An exposed β-strand poses a particular problem in recognition: its backbone can hydrogen-bond to almost any other strand, so a partner must draw its selectivity from side chains. The target here, an ASCH domain-containing protein from an unclassified Mesorhizobium, presents a strand with both greasy and charged side chains, flanked by loops and a helix. All structures and changes in binding described here are computed predictions, not measurements.

Target sequence: MSAHRIFRAPIGSLIAWSDATPQPPERHRKKLSQWQSNNSRGRLIRKQGEAVVGTISLPASFTLHEADYGSGGVVAVRVLRTFSLDSRLRFTLLERPAMGAVRVLDRPGEDAELVHLAQNRADAEEWLTRHFYPNAVLNQITADEIAADHVEGRAA

Starting minibinder, 67 residues: DEEYKKILLEAMKILKELGVEDYEILRSSLKLTPKEGGGRYVLDLLIYDKDKEFPKRFVFFFELPPQ

Folding the sequences together gives this model.
């Protein structure tokens, strides 16, 4: 499916992207790593309109959380992938966020980014005791949201 | 700012370890999130990866000891 259809998916969806090339042998670690840059998955954390960043003008885009790196259970870097709506990659919606799940957003408002998708509010609150997001906002996925999303999914 | 330069250099070392070596920095933002006894720098870095020809974003967390 196209990037335009992914831009309609709810925040928290699990999405795969691919350049439709075959996976290199696992023994070729560098080639495999380069291939995985265009053939991987991530969770949708933010959608953005058109922007000018530095010397480059960017079209409307969406951001996927691909991976975390760190040690001892401490996240030192989050790796995020930004795709423009004119991306020629192939996208697959693997999973929508489930009813009852709780989005942990890093801040209120339109600039919020998803930092965690918890199974319920208690798990979200416990997660926040271990991760420092002082402006976090919790947003629970309701039956009404799922019903509305189901109607949009039939049109897609 | 001298603190920003130090943090950016550390982030560039981590990018090299992740196999990201040929890129242009499109935007960077450094924020200090204060907490009791110190703080946490959050570096939000948007690059253009020249090898893969698309933008990629990294959010780095650097814990500061009490000063």
């Amino acid at each position: 499916m196209s990037a335009h259809r992914i831009f309609r998916a709810p925040i928290g969806s699990l999405i795969a992207w691919s350049d439709a090339t075959p996976q290199p042998p696992e023994r070729h670690r560098k080639k495999l790593s380069q291939w995985q840059s265009n053939n991987s998955r991530g969770r949708l954390i933010r959608k953005q309109g058109e922007a000018v960043v530095g010397t480059i003008s960017l079209p409307a885009s969406f951001t996927l959380h691909e991976a975390d790196y760190g040690s001892g259970g401490v996240v030192a870097v989050r790796v995020l992938r930004t795709f423009s709506l004119d991306s020629r990659l192939r996208f697959t919606l693997l999973e929508r966020p489930a009813m009852g799940a709780v989005r942990v957003l890093d801040r209120p408002g339109e600039d919020a980014e998803l930092v965690h998708l918890a199974q319920n509010r208690a798990d979200a609150e416990e997660w926040l005791t271990r991760h420092f997001y002082p402006n976090a906002v919790l947003n629970q996925i309701t039956a009404d949201e799922i019903a509305a999303d189901h109607v949009e999914g039939r049109a897609a | 700012d001298e603190e920003y330069k130090k943090i950016l250099l550390e982030a560039m070392k981590i990018l090299k370890e992740l196999g990201v070596e040929d890129y242009e920095i499109l935007r960077s933002s450094l924020k200090l999130t204060p907490k009791e006894g110190g703080g946490r720098y959050v570096l939000d870095l948007l690059i253009y990866d020249k090898d893969k020809e698309f933008p990629k974003r990294f959010v780095f967390f650097f814990e500061l000891p009490p000063q």

In the model, the binder's third strand pairs with the target's backbone at Ala76, Arg78 and Leu80. Each variant is compared with the template, the best design so far. Mutated residues always belong to the binder.

## Positions 33 and 40

The first variant carries isoleucine in place of Thr33 and glutamine in place of Arg40. Thr33, in the first strand, rests against the target's Phe132 and Pro134; Arg40, in the second, lies against Phe132 and hydrogen-bonds to its backbone.

It scores level with the template, which is kept. Ile33 only grazes Pro134 and Gln40 only grazes Phe132, so the original contacts seem dispensable, at least in this combination.

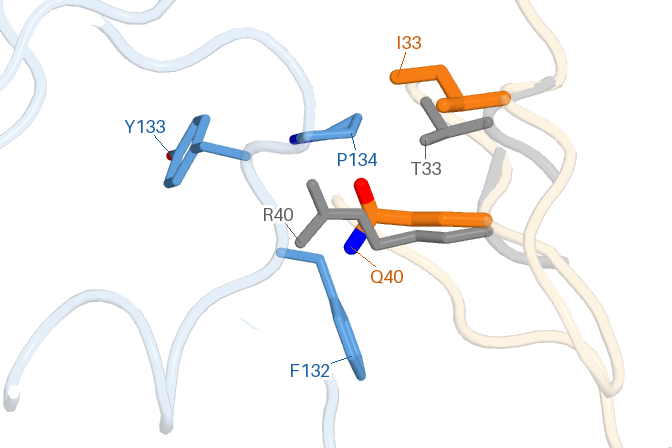
Isoleucine for Thr33 and glutamine for Arg40 near Phe132, Tyr133 and Pro134, with old side chains gray, new ones orange and target residues blue. In every panel, a dashed line is a polar contact in that particular model; only those that persist from model to model count as bonds in the text.

## Methionine at 57

Next comes methionine in place of Arg57. This third-strand arginine pairs backbones with the target's Leu80, leans on its side chain and forms a salt bridge with the target's Glu113.

The variant scores far below the template and has no reliable binding mode. Methionine keeps a long, flexible chain but lacks the guanidinium group, which suggests that the arginine's tip matters.

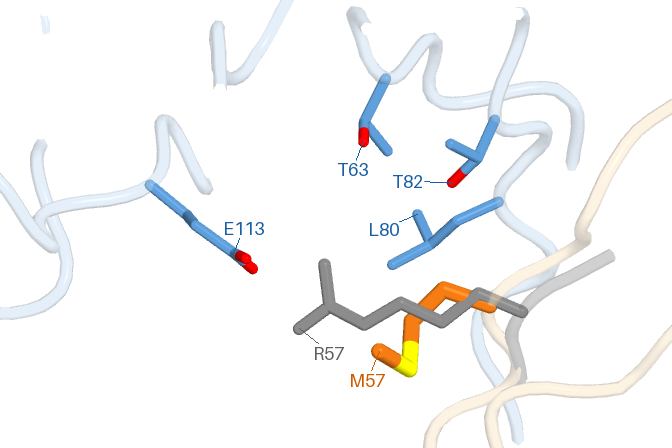
Methionine for Arg57, overlaid on the template's pose near target Leu80 and Glu113.

## Position 35

This variant has tyrosine in place of Lys35, a loop residue lying against the target's Phe132.

It scores below the template, and the model cannot place it with confidence. Aromatic rings often pack well together, but this loop may prefer lysine's flexibility or charge.

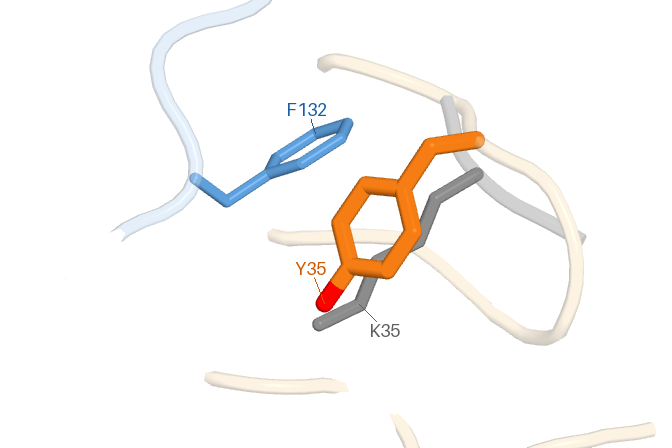
Tyrosine for Lys35, overlaid on the template's pose beside target Phe132.

## Positions 34 and 35

Here asparagine in place of Pro34 accompanies aspartate in place of Lys35. The proline, ending the first strand, brushes the target's Phe132, on which the lysine rests.

The pair scores below the template, with an uncertain pose. Aspartate is short and negative, plausibly a poor partner for an aromatic face, but the two mutations cannot be separated.

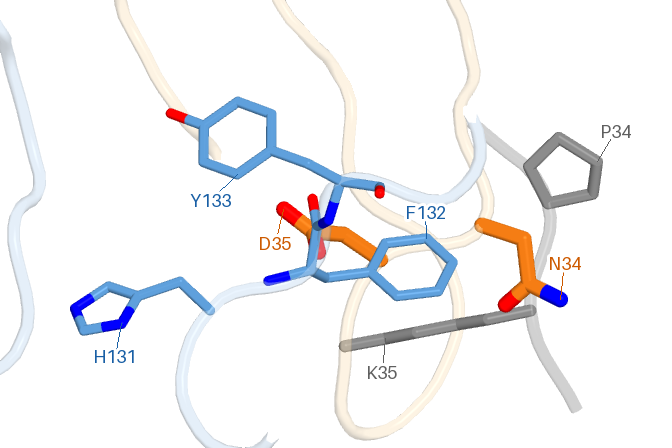
Asparagine for Pro34 and aspartate for Lys35, overlaid on the template's pose near target His131, Phe132 and Tyr133.

## Alanine at 57

With alanine in place of Arg57, a methyl group replaces the side chain that covers the target's Leu80 and reaches Glu113.

The score falls far below the template's, and no dependable pose emerges. Alanine can still make backbone hydrogen bonds, so strand pairing alone appears insufficient.

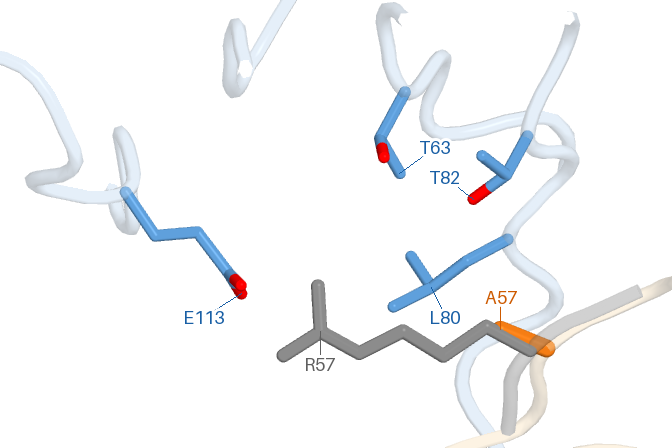
Alanine for Arg57 near target Thr63, Leu80, Thr82 and Glu113.

## Positions 24 and 34

Both mutations lie in the first strand: proline in place of Glu24, which has no lasting target contact, and leucine in place of Pro34, which skims the target's Phe132.

The variant scores about even with the template and is set aside. Neither position changes its involvement. Elsewhere, binder Glu53 gains a hydrogen bond to target Ser87, and binder Phe54 shifts from target Arg81 to Ser84, with no apparent net benefit.

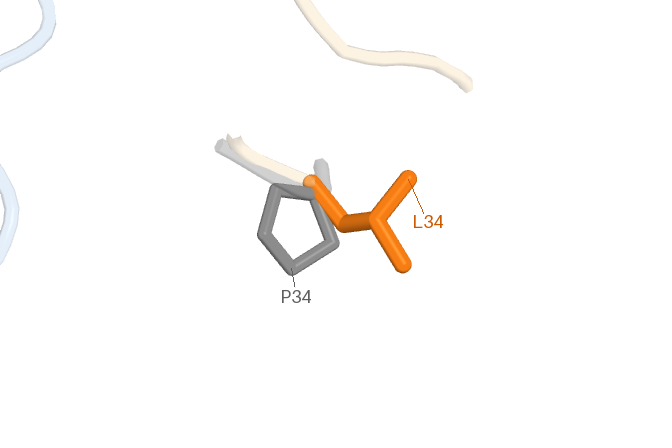
Leucine for Pro34, with no target residue near enough to draw.

## Positions 40 and 61

This variant combines lysine in place of Arg40 with leucine in place of Phe61. Arg40 engages the ring and backbone of the target's Phe132. Phe61, in the third strand, pairs backbones with target Ala76 and lies against Arg78.

Together they score far below the template, leaving the pose in doubt. Losing the ring beside Arg78 is one possible cause, although the lysine could also contribute.

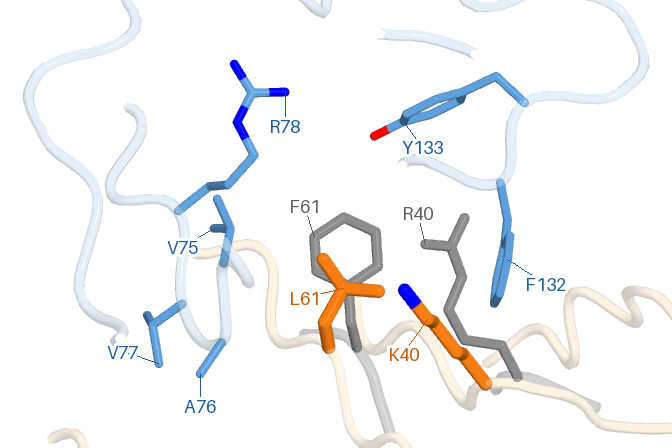
Lysine for Arg40 and leucine for Phe61 near target Val75 to Arg78, Phe132 and Tyr133.

## Position 34

The sole mutation is alanine in place of Pro34, at the fringe of the target's Phe132.

Scoring neither above nor below the template, it is not adopted. Alanine makes the same glancing contact, so proline's rigid ring seems unnecessary here.

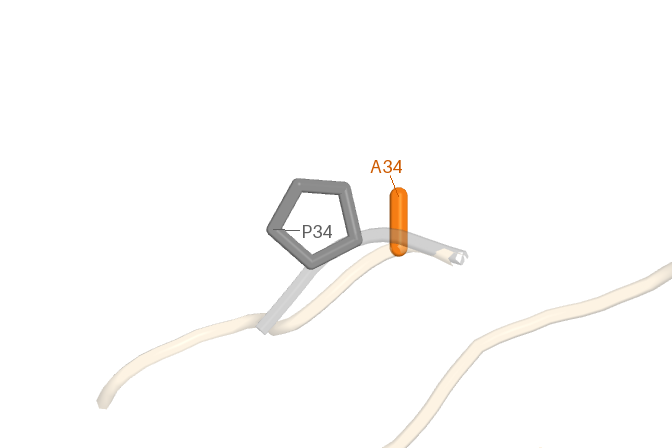
Alanine for Pro34, with no target residue within drawing range.

## Positions 18 and 57

Methionine in place of Leu18 comes with valine in place of Arg57. Leu18, on the binder's helix, sits against the target's Tyr69; Arg57 meets Leu80 and Glu113.

This variant scores far below the template and lacks a convincing pose. Valine suits strands but cannot form a salt bridge. Given the earlier losses at 57, it is the likelier cause, and the methionine's effect remains unknown.

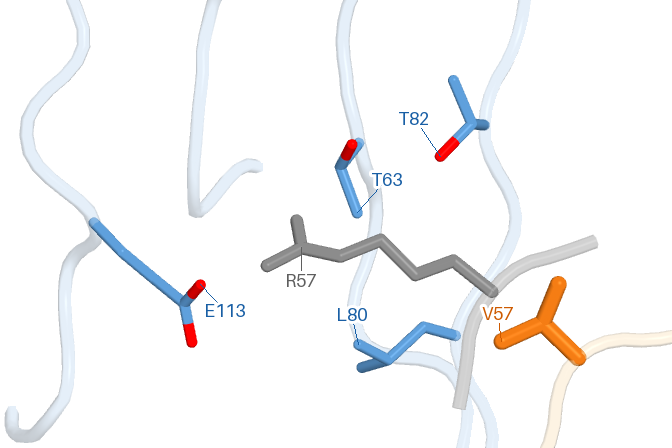
Valine for Arg57 near target Leu80 and Glu113.

## Position 46

The second strand receives phenylalanine in place of Leu46, which makes no sustained contact with the target.

The score is about the same, and the template stands. The ring finds no steady partner on the target either, which probably explains the indifference.

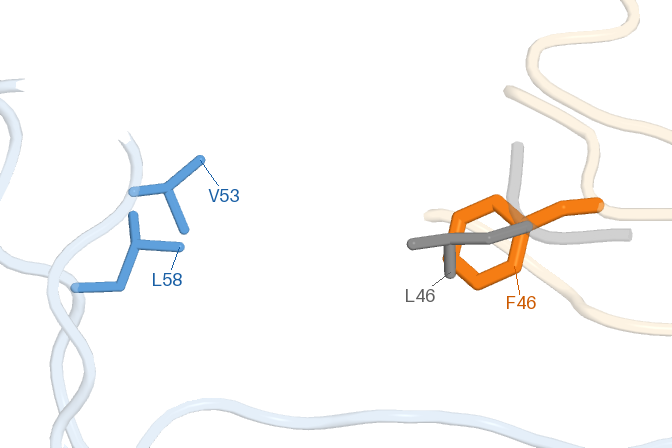
Phenylalanine for Leu46 with target Val53 and Leu58.

## Position 56

This variant has arginine in place of Lys56, a third-strand residue lying against the target's Arg81.

It scores far above the template and succeeds it. Arg56 no longer rests on Arg81 and only lightly touches the target's Glu66, Val79 and Leu80. Bringing a positive charge toward Glu66 may help, but such faint contacts do not explain so large a predicted gain.

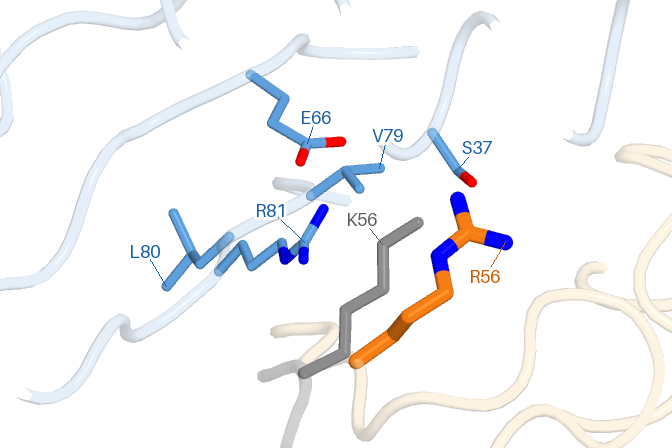
Arginine for Lys56 among target Ser37, Glu66, Val79, Leu80 and Arg81.

## Lysine at 57

On the template carrying Arg56, the mutation is lysine in place of Arg57, the partner of the target's Leu80 and Glu113.

The result lies far below the template, without a trustworthy pose. Positive charge alone is apparently not enough. Arginine's longer reach and flat guanidinium, which can donate paired hydrogen bonds to a carboxylate, would account for all the substitutions here.

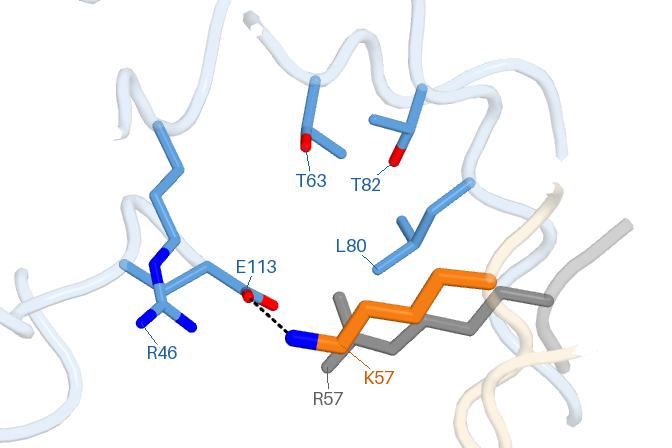
Lysine for Arg57 near target Arg46, Leu80 and Glu113.

## Positions 51 and 54

Serine in place of Asp51 is paired with tyrosine in place of Phe54. Asp51, in a loop, brushes the target's Gln34, while the third strand's Phe54 now nestles against target Ser37 and Arg81.

The variant scores above the template, and both mutations are carried forward. Ser51 still only brushes Gln34. Tyr54 keeps the ring's packing and adds hydrogen bonds to Ser37 and Arg81. A hydroxyl suits these polar neighbours, though the serine may share in the gain.

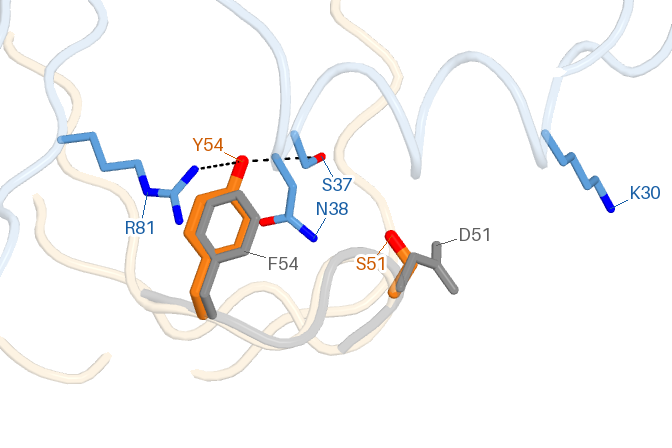
Serine for Asp51 and tyrosine for Phe54 near target Lys30, Ser37, Asn38 and Arg81.

## Position 59

The third strand takes isoleucine in place of Val59, whose backbone pairs with the target's Arg78.

It scores on a par with the template, which stays. Ile59 preserves the pairing and reaches target Leu80, while binder Phe61 gains packing against Ala76. Either β-branched residue seems adequate.

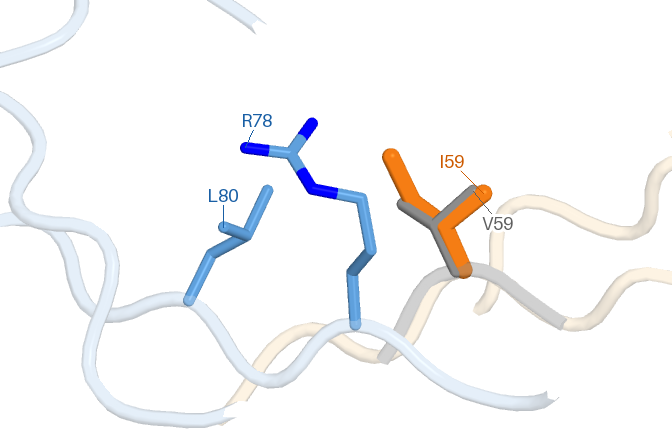
Isoleucine for Val59 beside target Arg78 and Leu80.

## Position 67

Asparagine in place of Gln67 shortens the binder's C-terminal side chain, which has no regular target contact.

The score holds steady and the template is retained. Asn67 likewise stays clear of the interface.

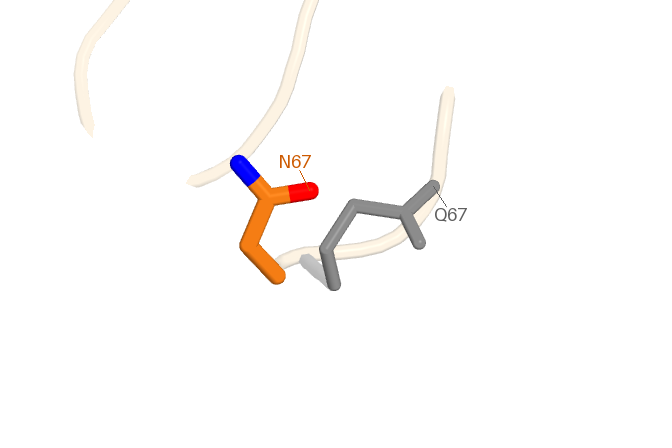
Asparagine for Gln67, with no target residue close enough to show.

## Positions 59 and 61

Isoleucine in place of Val59 returns, with leucine in place of Phe61. Their backbones pair with the target's Arg78 and Ala76 respectively, and the template's Phe61 also rests on Val75 and Arg78.

This combination scores below the template. Both pairings survive and Ile59 again reaches Leu80, but Leu61 lies against Val75 and Ala76, losing Arg78. Since isoleucine alone is neutral, the leucine is implicated, perhaps because a flat ring suits arginine better than a branched chain does.

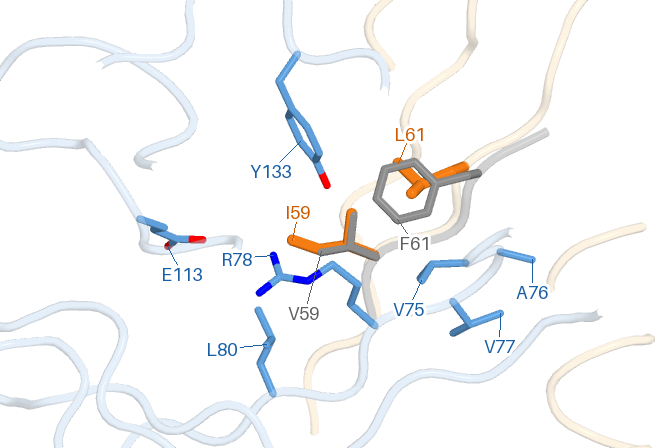
Isoleucine for Val59 and leucine for Phe61 near target Val75 to Arg78 and Leu80.

## Position 44

This variant has threonine in place of Asp44, a second-strand residue without persistent target contact.

It scores far below the template. Thr44 also stays off the target. Binder Arg56 gains a salt bridge to target Glu66 and Phe61 gains packing against Ala76, while Phe58 loses its contact with Val77. These shifts do not readily explain the drop; the aspartate may act indirectly, by organizing the binder's own side chains.

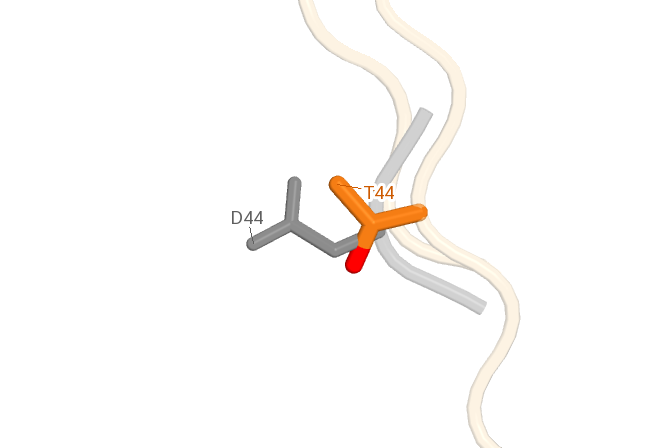
Threonine for Asp44, with no target residue near enough to appear.

## What the target asks of a binder

The best design carries Ser51, Tyr54 and Arg56. It scores far above the starting design, and its interface is modelled with confidence.

Final sequence: DEEYKKILLEAMKILKELGVEDYEILRSSLKLTPKEGGGRYVLDLLIYDKSKEYPRRFVFFFELPPQ

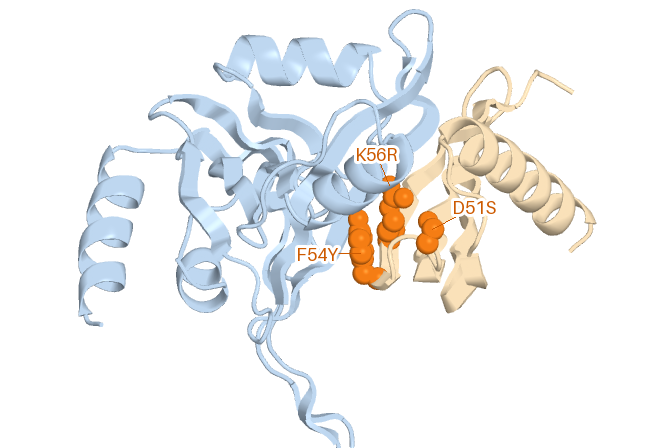
The final complex, with the target pale blue, the binder pale orange and side chains that differ from the start as orange spheres.

The predictions favor a binder strand paired through positions 57, 59 and 61 with the target's Leu80, Arg78 and Ala76. Along it, they favor arginine at 57 to meet Glu113, valine or isoleucine at 59, phenylalanine at 61 against Val75 and Arg78, and arginine over lysine at 56. The binder's Phe58 and Phe60 cover target Val77, and its Leu18 meets Tyr69, though none is tested alone.

On one flank, the models favor Tyr54, introduced with Ser51, hydrogen-bonding to target Ser37 and Arg81; binder Lys52 also bonds to Ser33 and Ser37. On the other, they favor keeping Lys35 against target Phe132, while position 34 is more forgiving. They argue against replacing Arg57, even with lysine, against leucine at 61, and against threonine at 44, where a residue that seems idle proves important to predicted binding.